Interface variants of a nanobody designed against a phage gp6-like head-tail connector protein

The target is a phage gp6-like head-tail connector protein from bacteria.

Target sequence: MMYTIEQARNILRVDGSDNDEQITALVSAIPDYLTETTGYKAKDGVFSPVALTAGRFILWQWYYGENSDVDKVQRVIDCLLKALPAERAVNES

Starting nanobody, numbered sequentially along the chain: EVQLVESGGGLVQPGGSLRLSCAASGFTFSDYSMSWVRQAPGKGLEWIGRIFISGSVIYNPSLESLVTISRDNSKNTLYLQMNSLRAEDTATYYCARVNPFSVSLMGSLDYWGQGTTVTVSS

Predicted structure:
């Protein structure tokens, strides 16, 4: 699991467990998003520091959606995703 | 050419259930996330959820208890199961393909189907 529920609550600045089901669903989908966009896959369940940083911005954007600047967040995520090893891109060369 | 064709809409009584299908062609279905979106008469678009290539789903929190999204990659088909339908669920339901290079869950849909209409009425 990319983040523990406690870590995810801290990222989102959420107190208590009332939103845990929603937060867990979002955290569980972040690795799929990273793979779909970059080909990145964690090695033995261990995420690189760049992947973890990108995941924090993705989690925030997905949770708060309507109240975030989508274009600005997208640019930050695009920069971070360019730094990830792309397993799919290597295989297609 | 990319095509998405929804089916399974119709008239259903309150409390009923309905399963919508979306047949995909013109692209490698298993390589794309997909979404369902609906539009009630006279209203804006309402995002229902997104299914990832792994089968994981993120739902609109307000609809999560009412719907289930699934996919069958061997049939190039996306599904929306709806239960305990109410009059406010009357809408045109669209399937859409997610742009893989956008972080937005809702605002990154590059191809849409024609929609299928669901009417919930006694």
């Amino acid at each position: 699991m990319m983040y523990t529920i406690e870590q995810a609550r801290n990222i989102l600045r959420v107190d208590g467990s009332d939103n845990d089901e929603q937060i867990t669903a979002l955290v569980s989908a972040i690795p799929d998003y990273l793979t779909e966009t970059t080909g990145y896959k964690a090695k033995d369940g261990v995420f690189s520091p760049v992947a973890l940083t990108a995941g924090r911005f993705i989690l925030w954007q997905w949770y708060y959606g309507e109240n975030s600047d989508v274009d600005k967040v997208q640019r930050v995520i695009d920069c971070l995703l360019k730094a990830l090893p792309a397993e799919r891109a290597v295989n297609e060369s | 050419e990319v095509q998405l064709v929804e089916s399974g809409g119709g008239l259903v009584q309150p409390g009923g259930s309905l399963r919508l299908s979306c047949a995909a062609s013109g692209f490698t279905f298993s390589d794309y996330s997909m979404s369902w979106v609906r539009q009630a008469p006279g209203k804006g678009l309402e995002w229902i959820g997104r299914i990832f290539i792994s089968g994981s789903v993120i739902y609109n929190p307000s609809l999560e208890s009412l719907v289930t999204i699934s996919r069958d990659n061997s049939k190039n088909t996306l599904y929306l199961q709806m239960n305990s339908l109410r009059a406010e669920d009357t809408a045109t339901y669209y399937c859409a393909r997610v742009n893989p290079f956008s972080v937005s869950l809702m605002g990154s849909l590059d191809y849409w189907g024609q929609g299928t209409t669901v009417t919930v009425s006694s």

All structures and binding effects described here are computed predictions, and none is an experimental measurement.

1. The first mutant carries F101→T in CDR3, where the nanobody's F101 forms a backbone hydrogen bond with target Q74. Predicted binding is essentially unchanged, and the starting sequence remains the working design. T101 retains only a marginal contact with Q74, which suggests that neither the aromatic ring nor this hydrogen bond contributes much in the starting design.

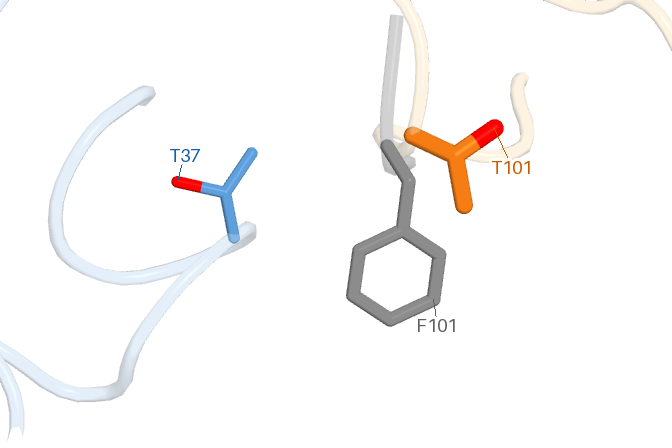
The F101→T edit near target T37, with the old side chain in gray, the new one in orange and the target in blue. Dashes in these pictures mark polar contacts in a single prediction; some don't hold up in repeat predictions, and the text doesn't count them.

2. The edit F52→L alters a CDR2 residue whose ring lies against target A29, D32, Y33, E36 and W62. It is predicted to weaken binding and is not retained. The mutant cannot be placed reliably on the target, so its contacts are unknown. Leucine is still hydrophobic, but it probably cannot cover this helical surface as a broad, flat ring does.

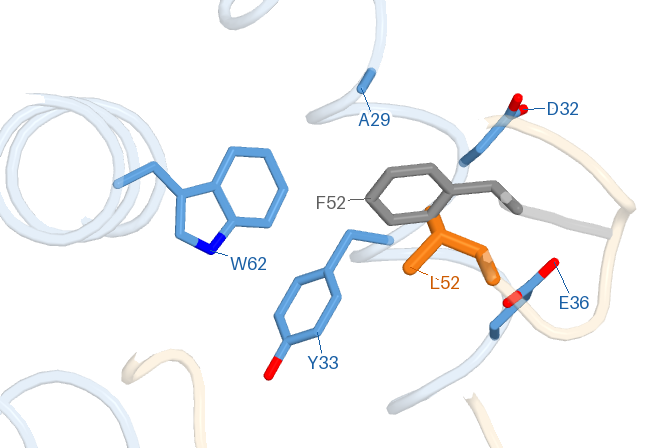
The F52→L edit among target A29, D32, Y33, E36 and W62.

3. R50→I and S56→N are made together in CDR2, where R50 forms a salt bridge with target E36 and S56 a hydrogen bond with target D32. Predicted binding is reduced, and the working design is kept. No dependable model of the complex emerges. Removing a positive charge beside an acidic patch is a plausible cause, although the effects of the two edits cannot be separated.

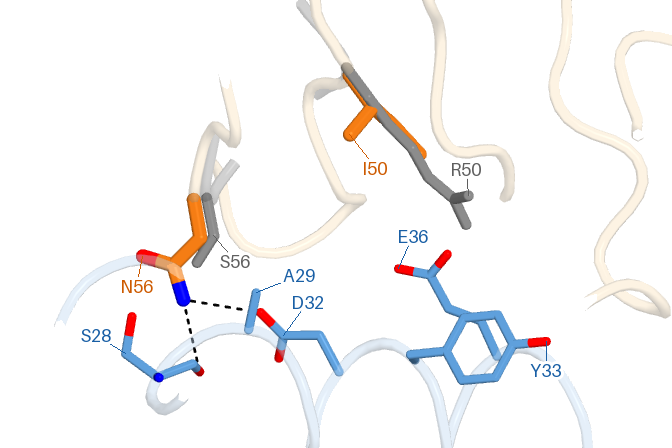
The S56→N and R50→I edits beside target S28, A29, D32, Y33 and E36.

4. This mutant introduces two lysines, I53→K in CDR2 and P100→K in CDR3. I53 rests against target E36 and makes a backbone hydrogen bond to it, while P100 only grazes target E36 and T37. The pair is predicted to be neutral and is not carried forward. Each lysine reproduces the contacts of the residue it replaces. Neither forms a salt bridge with E36, which may be why the added charge brings no advantage.

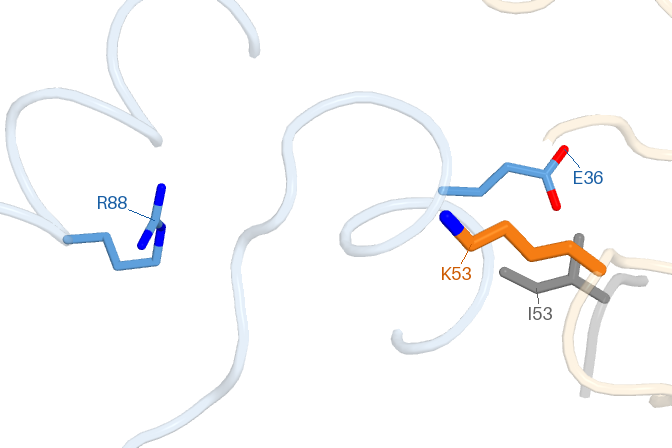
The I53→K edit with target E36 and R88.

5. Four edits are combined: F52→L, I53→Y, I58→V and S102→G. On the nanobody, F52 covers the patch around target Y33, I53 contacts target E36, I58 lies against target L26, A29 and W62, and S102 makes a backbone hydrogen bond to target Y33. The combination is strongly disfavored by the calculation and is discarded. Its position on the target is too uncertain to assign contacts. The penalty exceeds that of F52→L alone, suggesting that at least one other edit adds to the damage.

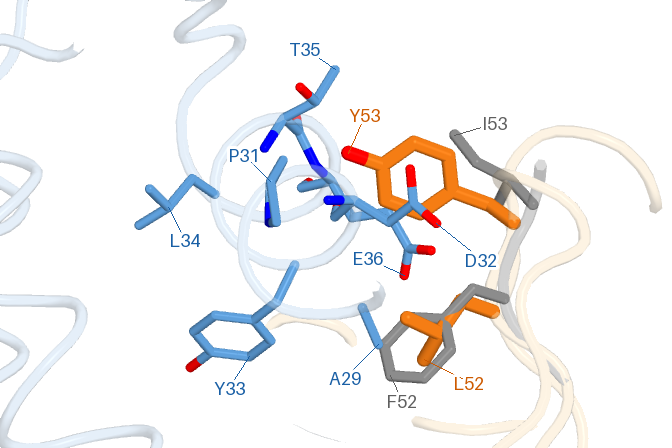
The F52→L and I53→Y edits, laid onto the working design's pose, with target A29 and the stretch from P31 to E36.

6. The next mutant pairs I53→T with I58→L, changing the CDR2 residues that meet target E36 and the target's L26, A29 and W62 patch, respectively. Predicted binding is improved, and both edits enter the working design. T53 stays against E36, while L58 keeps the hydrophobic patch and also reaches target A25. Elsewhere, nanobody V103 gains contact with target I58, F52 loses contact with target W62, and S102 loses its hydrogen bond to target Y33. Leucine's different branching may fit the helix better, but neither edit is tested alone.

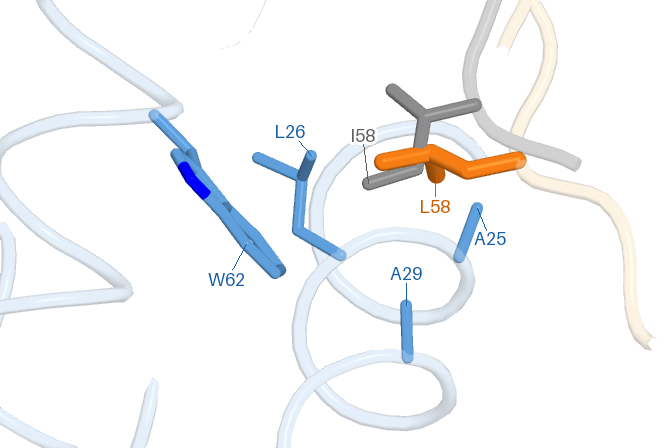
The I58→L edit with target A25, L26, A29 and W62.

7. S102→L replaces a CDR3 serine that now makes only glancing contact with target Y33 and Q74. The edit is predicted to strengthen binding greatly and is adopted. L102 is just as loosely associated with those two residues, so the contacts do not explain the gain. An effect on the conformation of the loop is possible but remains conjecture.

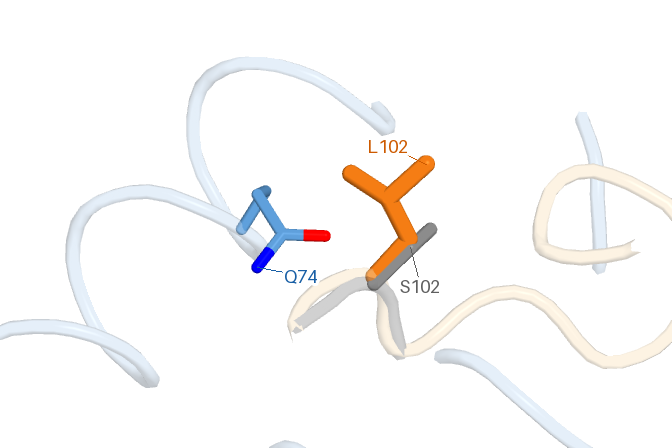
The S102→L edit beside target Q74.

8. V103→L enlarges a CDR3 side chain seated among target Y33, I58, Q61, Q74 and I77, at a position that also makes backbone hydrogen bonds to target W62 and Q74. Predicted binding is much weaker, and valine stays. L103 preserves the hydrogen bonds but loses the packing against Q74 and I77. Nearby, nanobody P100 gains a backbone hydrogen bond to target Y33, and F101 meets target T37. The pocket appears to be sized for valine, so that a longer side chain seats poorly and shifts the loop.

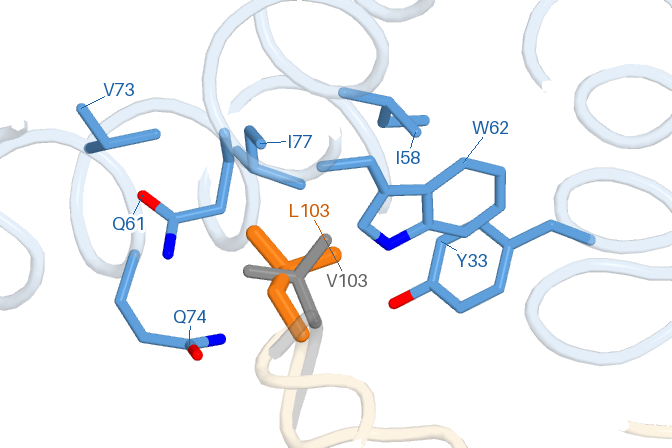
The V103→L edit among target Y33, I58, Q61, W62, V73, Q74 and I77.

9. L102→F and L105→V change two CDR3 leucines, the first lightly touching target Y33 and Q74 and the second resting on target W62. Together they are predicted to be strongly deleterious, and both leucines are kept. F102 remains peripheral, and V105 scarcely reaches W62. Nanobody T53 loses a hydrogen bond to target E36, although P100 gains a backbone bond to Y33 and V103 gains contact with W62. Poorer coverage of the tryptophan by the shorter residue at 105 is a reasonable explanation, but F102 may share the responsibility.

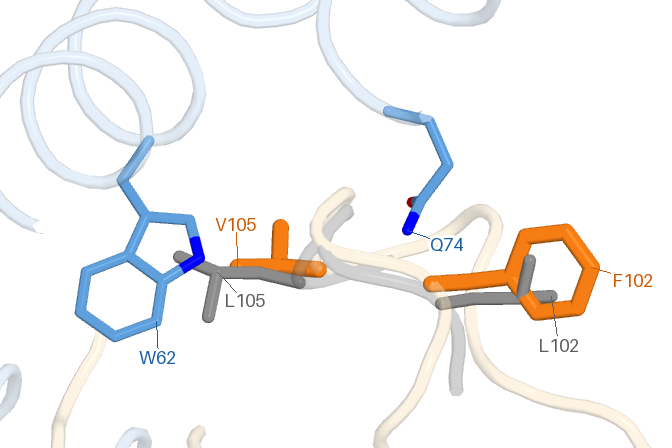
The L102→F and L105→V edits with target W62 and Q74.

10. This mutant combines S56→H in CDR2 with F101→Y, M106→L and G107→E in CDR3. S56 is hydrogen bonded to target D32, F101 has its backbone bond to target Q74, and the other two have no persistent target contact. The set is favored by the calculation, and all four edits join the working design. H56 lies across target S28, A29 and D32, Y101 keeps the backbone bond, L106 still has no stable contact, and E107 brushes target V70. The wider footprint of histidine is the most visible change, though this mutant cannot establish it as the cause.

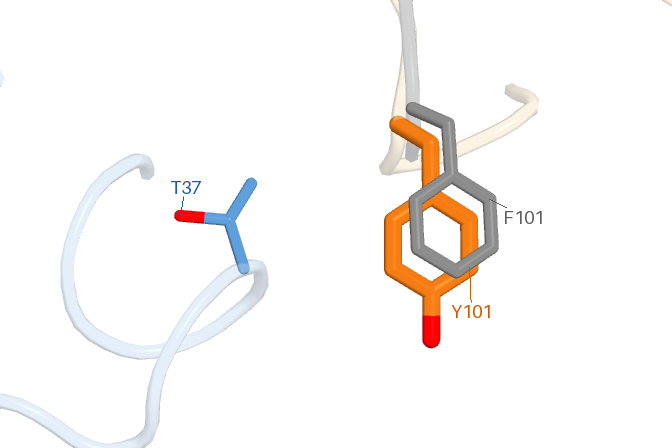
The F101→Y edit near target T37.

11. S33→R replaces the CDR1 serine that forms a hydrogen bond with target E36. Predicted binding is sharply reduced, so the serine is retained. R33 nevertheless forms a salt bridge with E36, a hydrogen bond with target T37 and close contacts with target Y33 and E36. Nanobody L102 and V103 also gain contact with target Q74 and W62, respectively. These additions do not account for the result; one possibility is that fitting and desolvating so large a residue costs more than its interactions return.

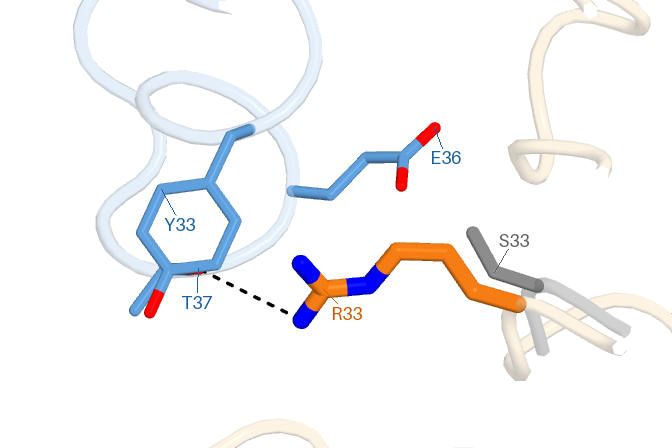
The nanobody's S33→R edit with target Y33, E36 and T37.

12. H56→V changes only the CDR2 histidine that spans target S28, A29 and D32. It is predicted to weaken binding substantially and is rejected. V56 touches D32 but no longer reaches S28 or A29. The flat imidazole ring probably covers this turn of helix better than a short, branched side chain, and its polarity should also be better suited to the neighboring aspartate.

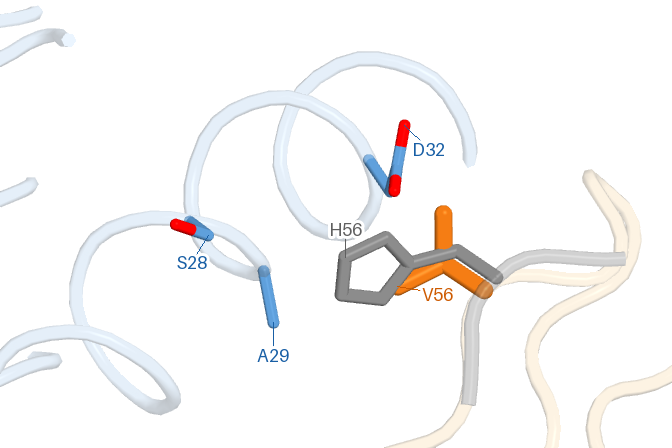
The H56→V edit beside target S28, A29 and D32.

13. S33→D, S54→G, L102→V and V103→P involve all three loops. S33 and S54 form hydrogen bonds with target E36 and D32, respectively, L102 is peripheral, and V103 fills its pocket with backbone bonds to target W62 and Q74. Predicted binding is far weaker, and none of the edits is kept. The calculation finds no reliable bound arrangement. Aspartate could repel E36, glycine removes the hydroxyl available to D32, and proline lacks a backbone amide hydrogen, but their separate costs are unknown.

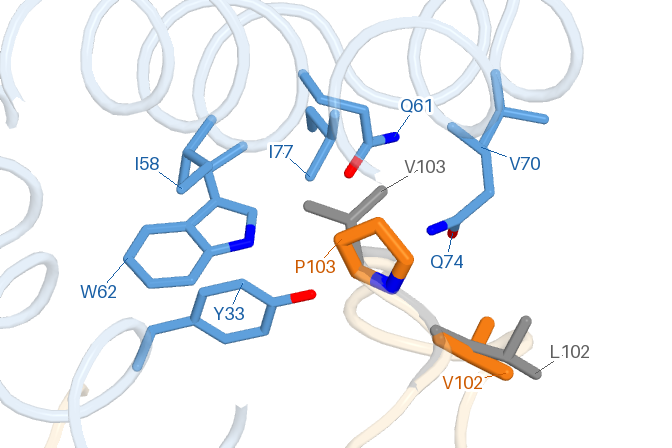
The V103→P and L102→V edits, superimposed on the working design's pose, with target Y33, I58, Q61, W62, V70, Q74 and I77.

14. T53→V exchanges a hydroxyl for a methyl group. In the current working design, T53 lies against target E36 and forms both backbone and side-chain hydrogen bonds with it. The edit is predicted to be neutral, and threonine remains. V53 keeps the packing and the backbone bond, while nanobody P100 gains a backbone bond to target Y33 and H56 loses contact with target D32. The hydroxyl therefore seems dispensable, consistent with the tolerance of lysine here in mutant 4.

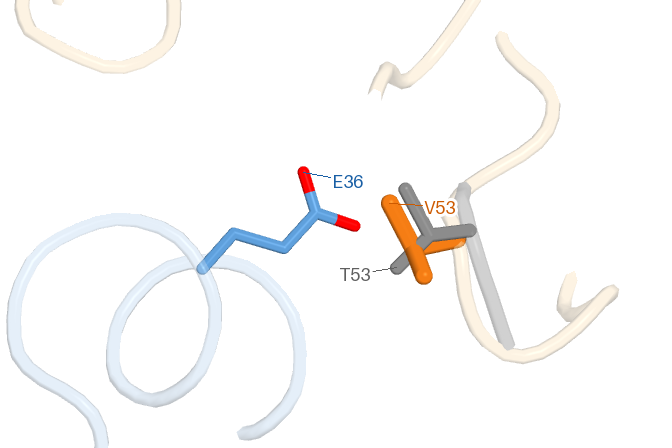
The T53→V edit next to target E36.

15. P100→V replaces a CDR3 proline that only skims target Y33 and T37. Predicted binding is stronger, and the mutant becomes the working design. V100 makes a backbone hydrogen bond to Y33 and settles against target E36 and T37, although nanobody V103 loses its contact with Y33. Releasing the constraint of the proline ring may let this segment fit the helix more closely. The hydrogen bond is unlikely to be the whole explanation, since it also appears in mutants 8, 9 and 14.

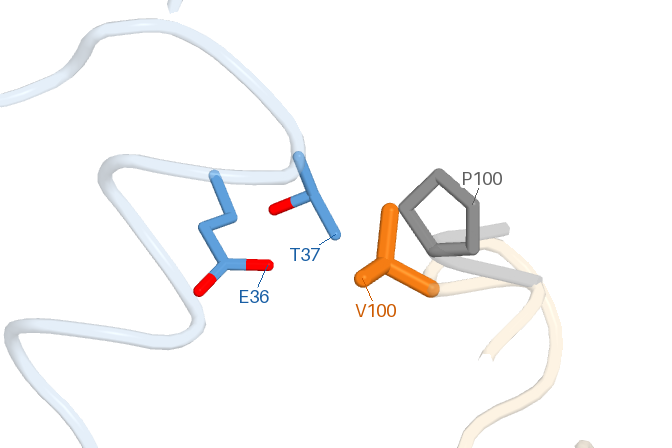
The P100→V edit with target E36 and T37.

16. F52→M, S54→L, Y101→R and L102→W are introduced together. F52 covers target A29, D32 and Y33, S54 is hydrogen bonded to D32, Y101 contacts target T37 and Q74, and L102 sits at the edge of Y33 and Q74. The mutant is heavily disfavored by the calculation and is set aside. M52 loses A29, and L54 trades the hydrogen bond for packing against target D32 and T35. R101 leaves T37 but forms a salt bridge with target D78, and W102 rests on Q74. Nanobody H56 and L58 lose contact with target D32 and A25, respectively, while V103 regains Y33. A poorer CDR2 fit may outweigh the new CDR3 contacts, although no single edit can be blamed.

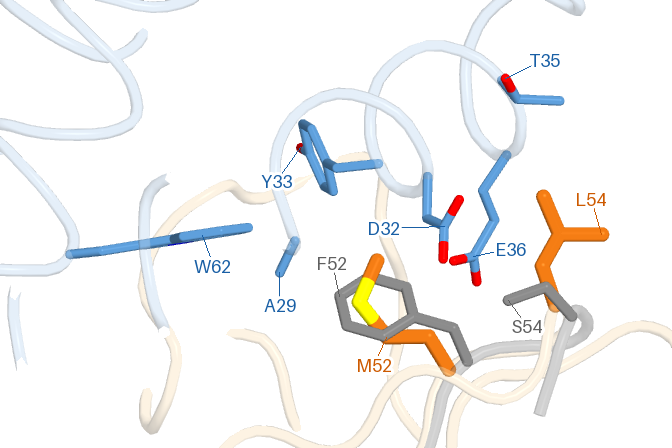
The F52→M and S54→L edits among target A29, D32, Y33, T35, E36 and W62.

The best design overall is mutant 15, which carries I53→T, S56→H, I58→L, P100→V, F101→Y, S102→L, M106→L and G107→E. Its predicted binding is far stronger than that of the starting nanobody, and its interface is modelled with confidence.

Final sequence: EVQLVESGGGLVQPGGSLRLSCAASGFTFSDYSMSWVRQAPGKGLEWIGRIFTSGHVLYNPSLESLVTISRDNSKNTLYLQMNSLRAEDTATYYCARVNVYLVSLLESLDYWGQGTTVTVSS

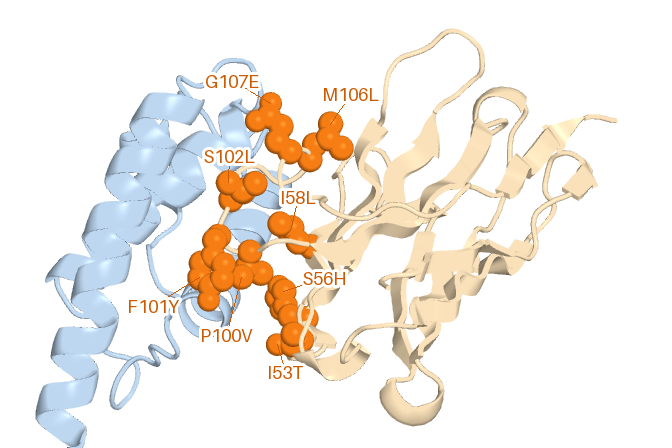
The final complex, with the target in pale blue, the nanobody in pale orange and the side chains that differ from the start as orange spheres.

The predictions favor a binder that fits closely against the target's helices through CDR2 and CDR3. In CDR2, they favor an aromatic ring at 52 over target A29, D32 and Y33, and histidine at 56 across target S28, A29 and D32. Leucine at 58 suits the hydrophobic patch of target A25, L26, A29 and W62, although its support comes from a paired edit. The acidic target residues E36 and D32 are met by small hydrogen-bonding side chains, the nanobody's S33 and S54. In CDR3, the calculation prefers aliphatic residues of particular sizes: valine at 100 against target E36 and T37, valine at 103 in the pocket lined by target I58, Q61, Q74 and I77, and probably leucine at 105 on target W62. Leucine at 102 is strongly preferred to serine despite having little direct contact, whereas positions 53 and 101 are comparatively tolerant.

The single edits to avoid in the nanobody are leucine at 52, valine at 56, leucine at 103 and arginine at 33. Combined mutants also counsel caution in removing R50, replacing S54 or shortening L105. Although the site is acidic, none of the mutants that add lysine or arginine improves predicted binding, even where a new salt bridge forms, so the predictions appear to favor side chains of fitting size and shape over additional positive charge.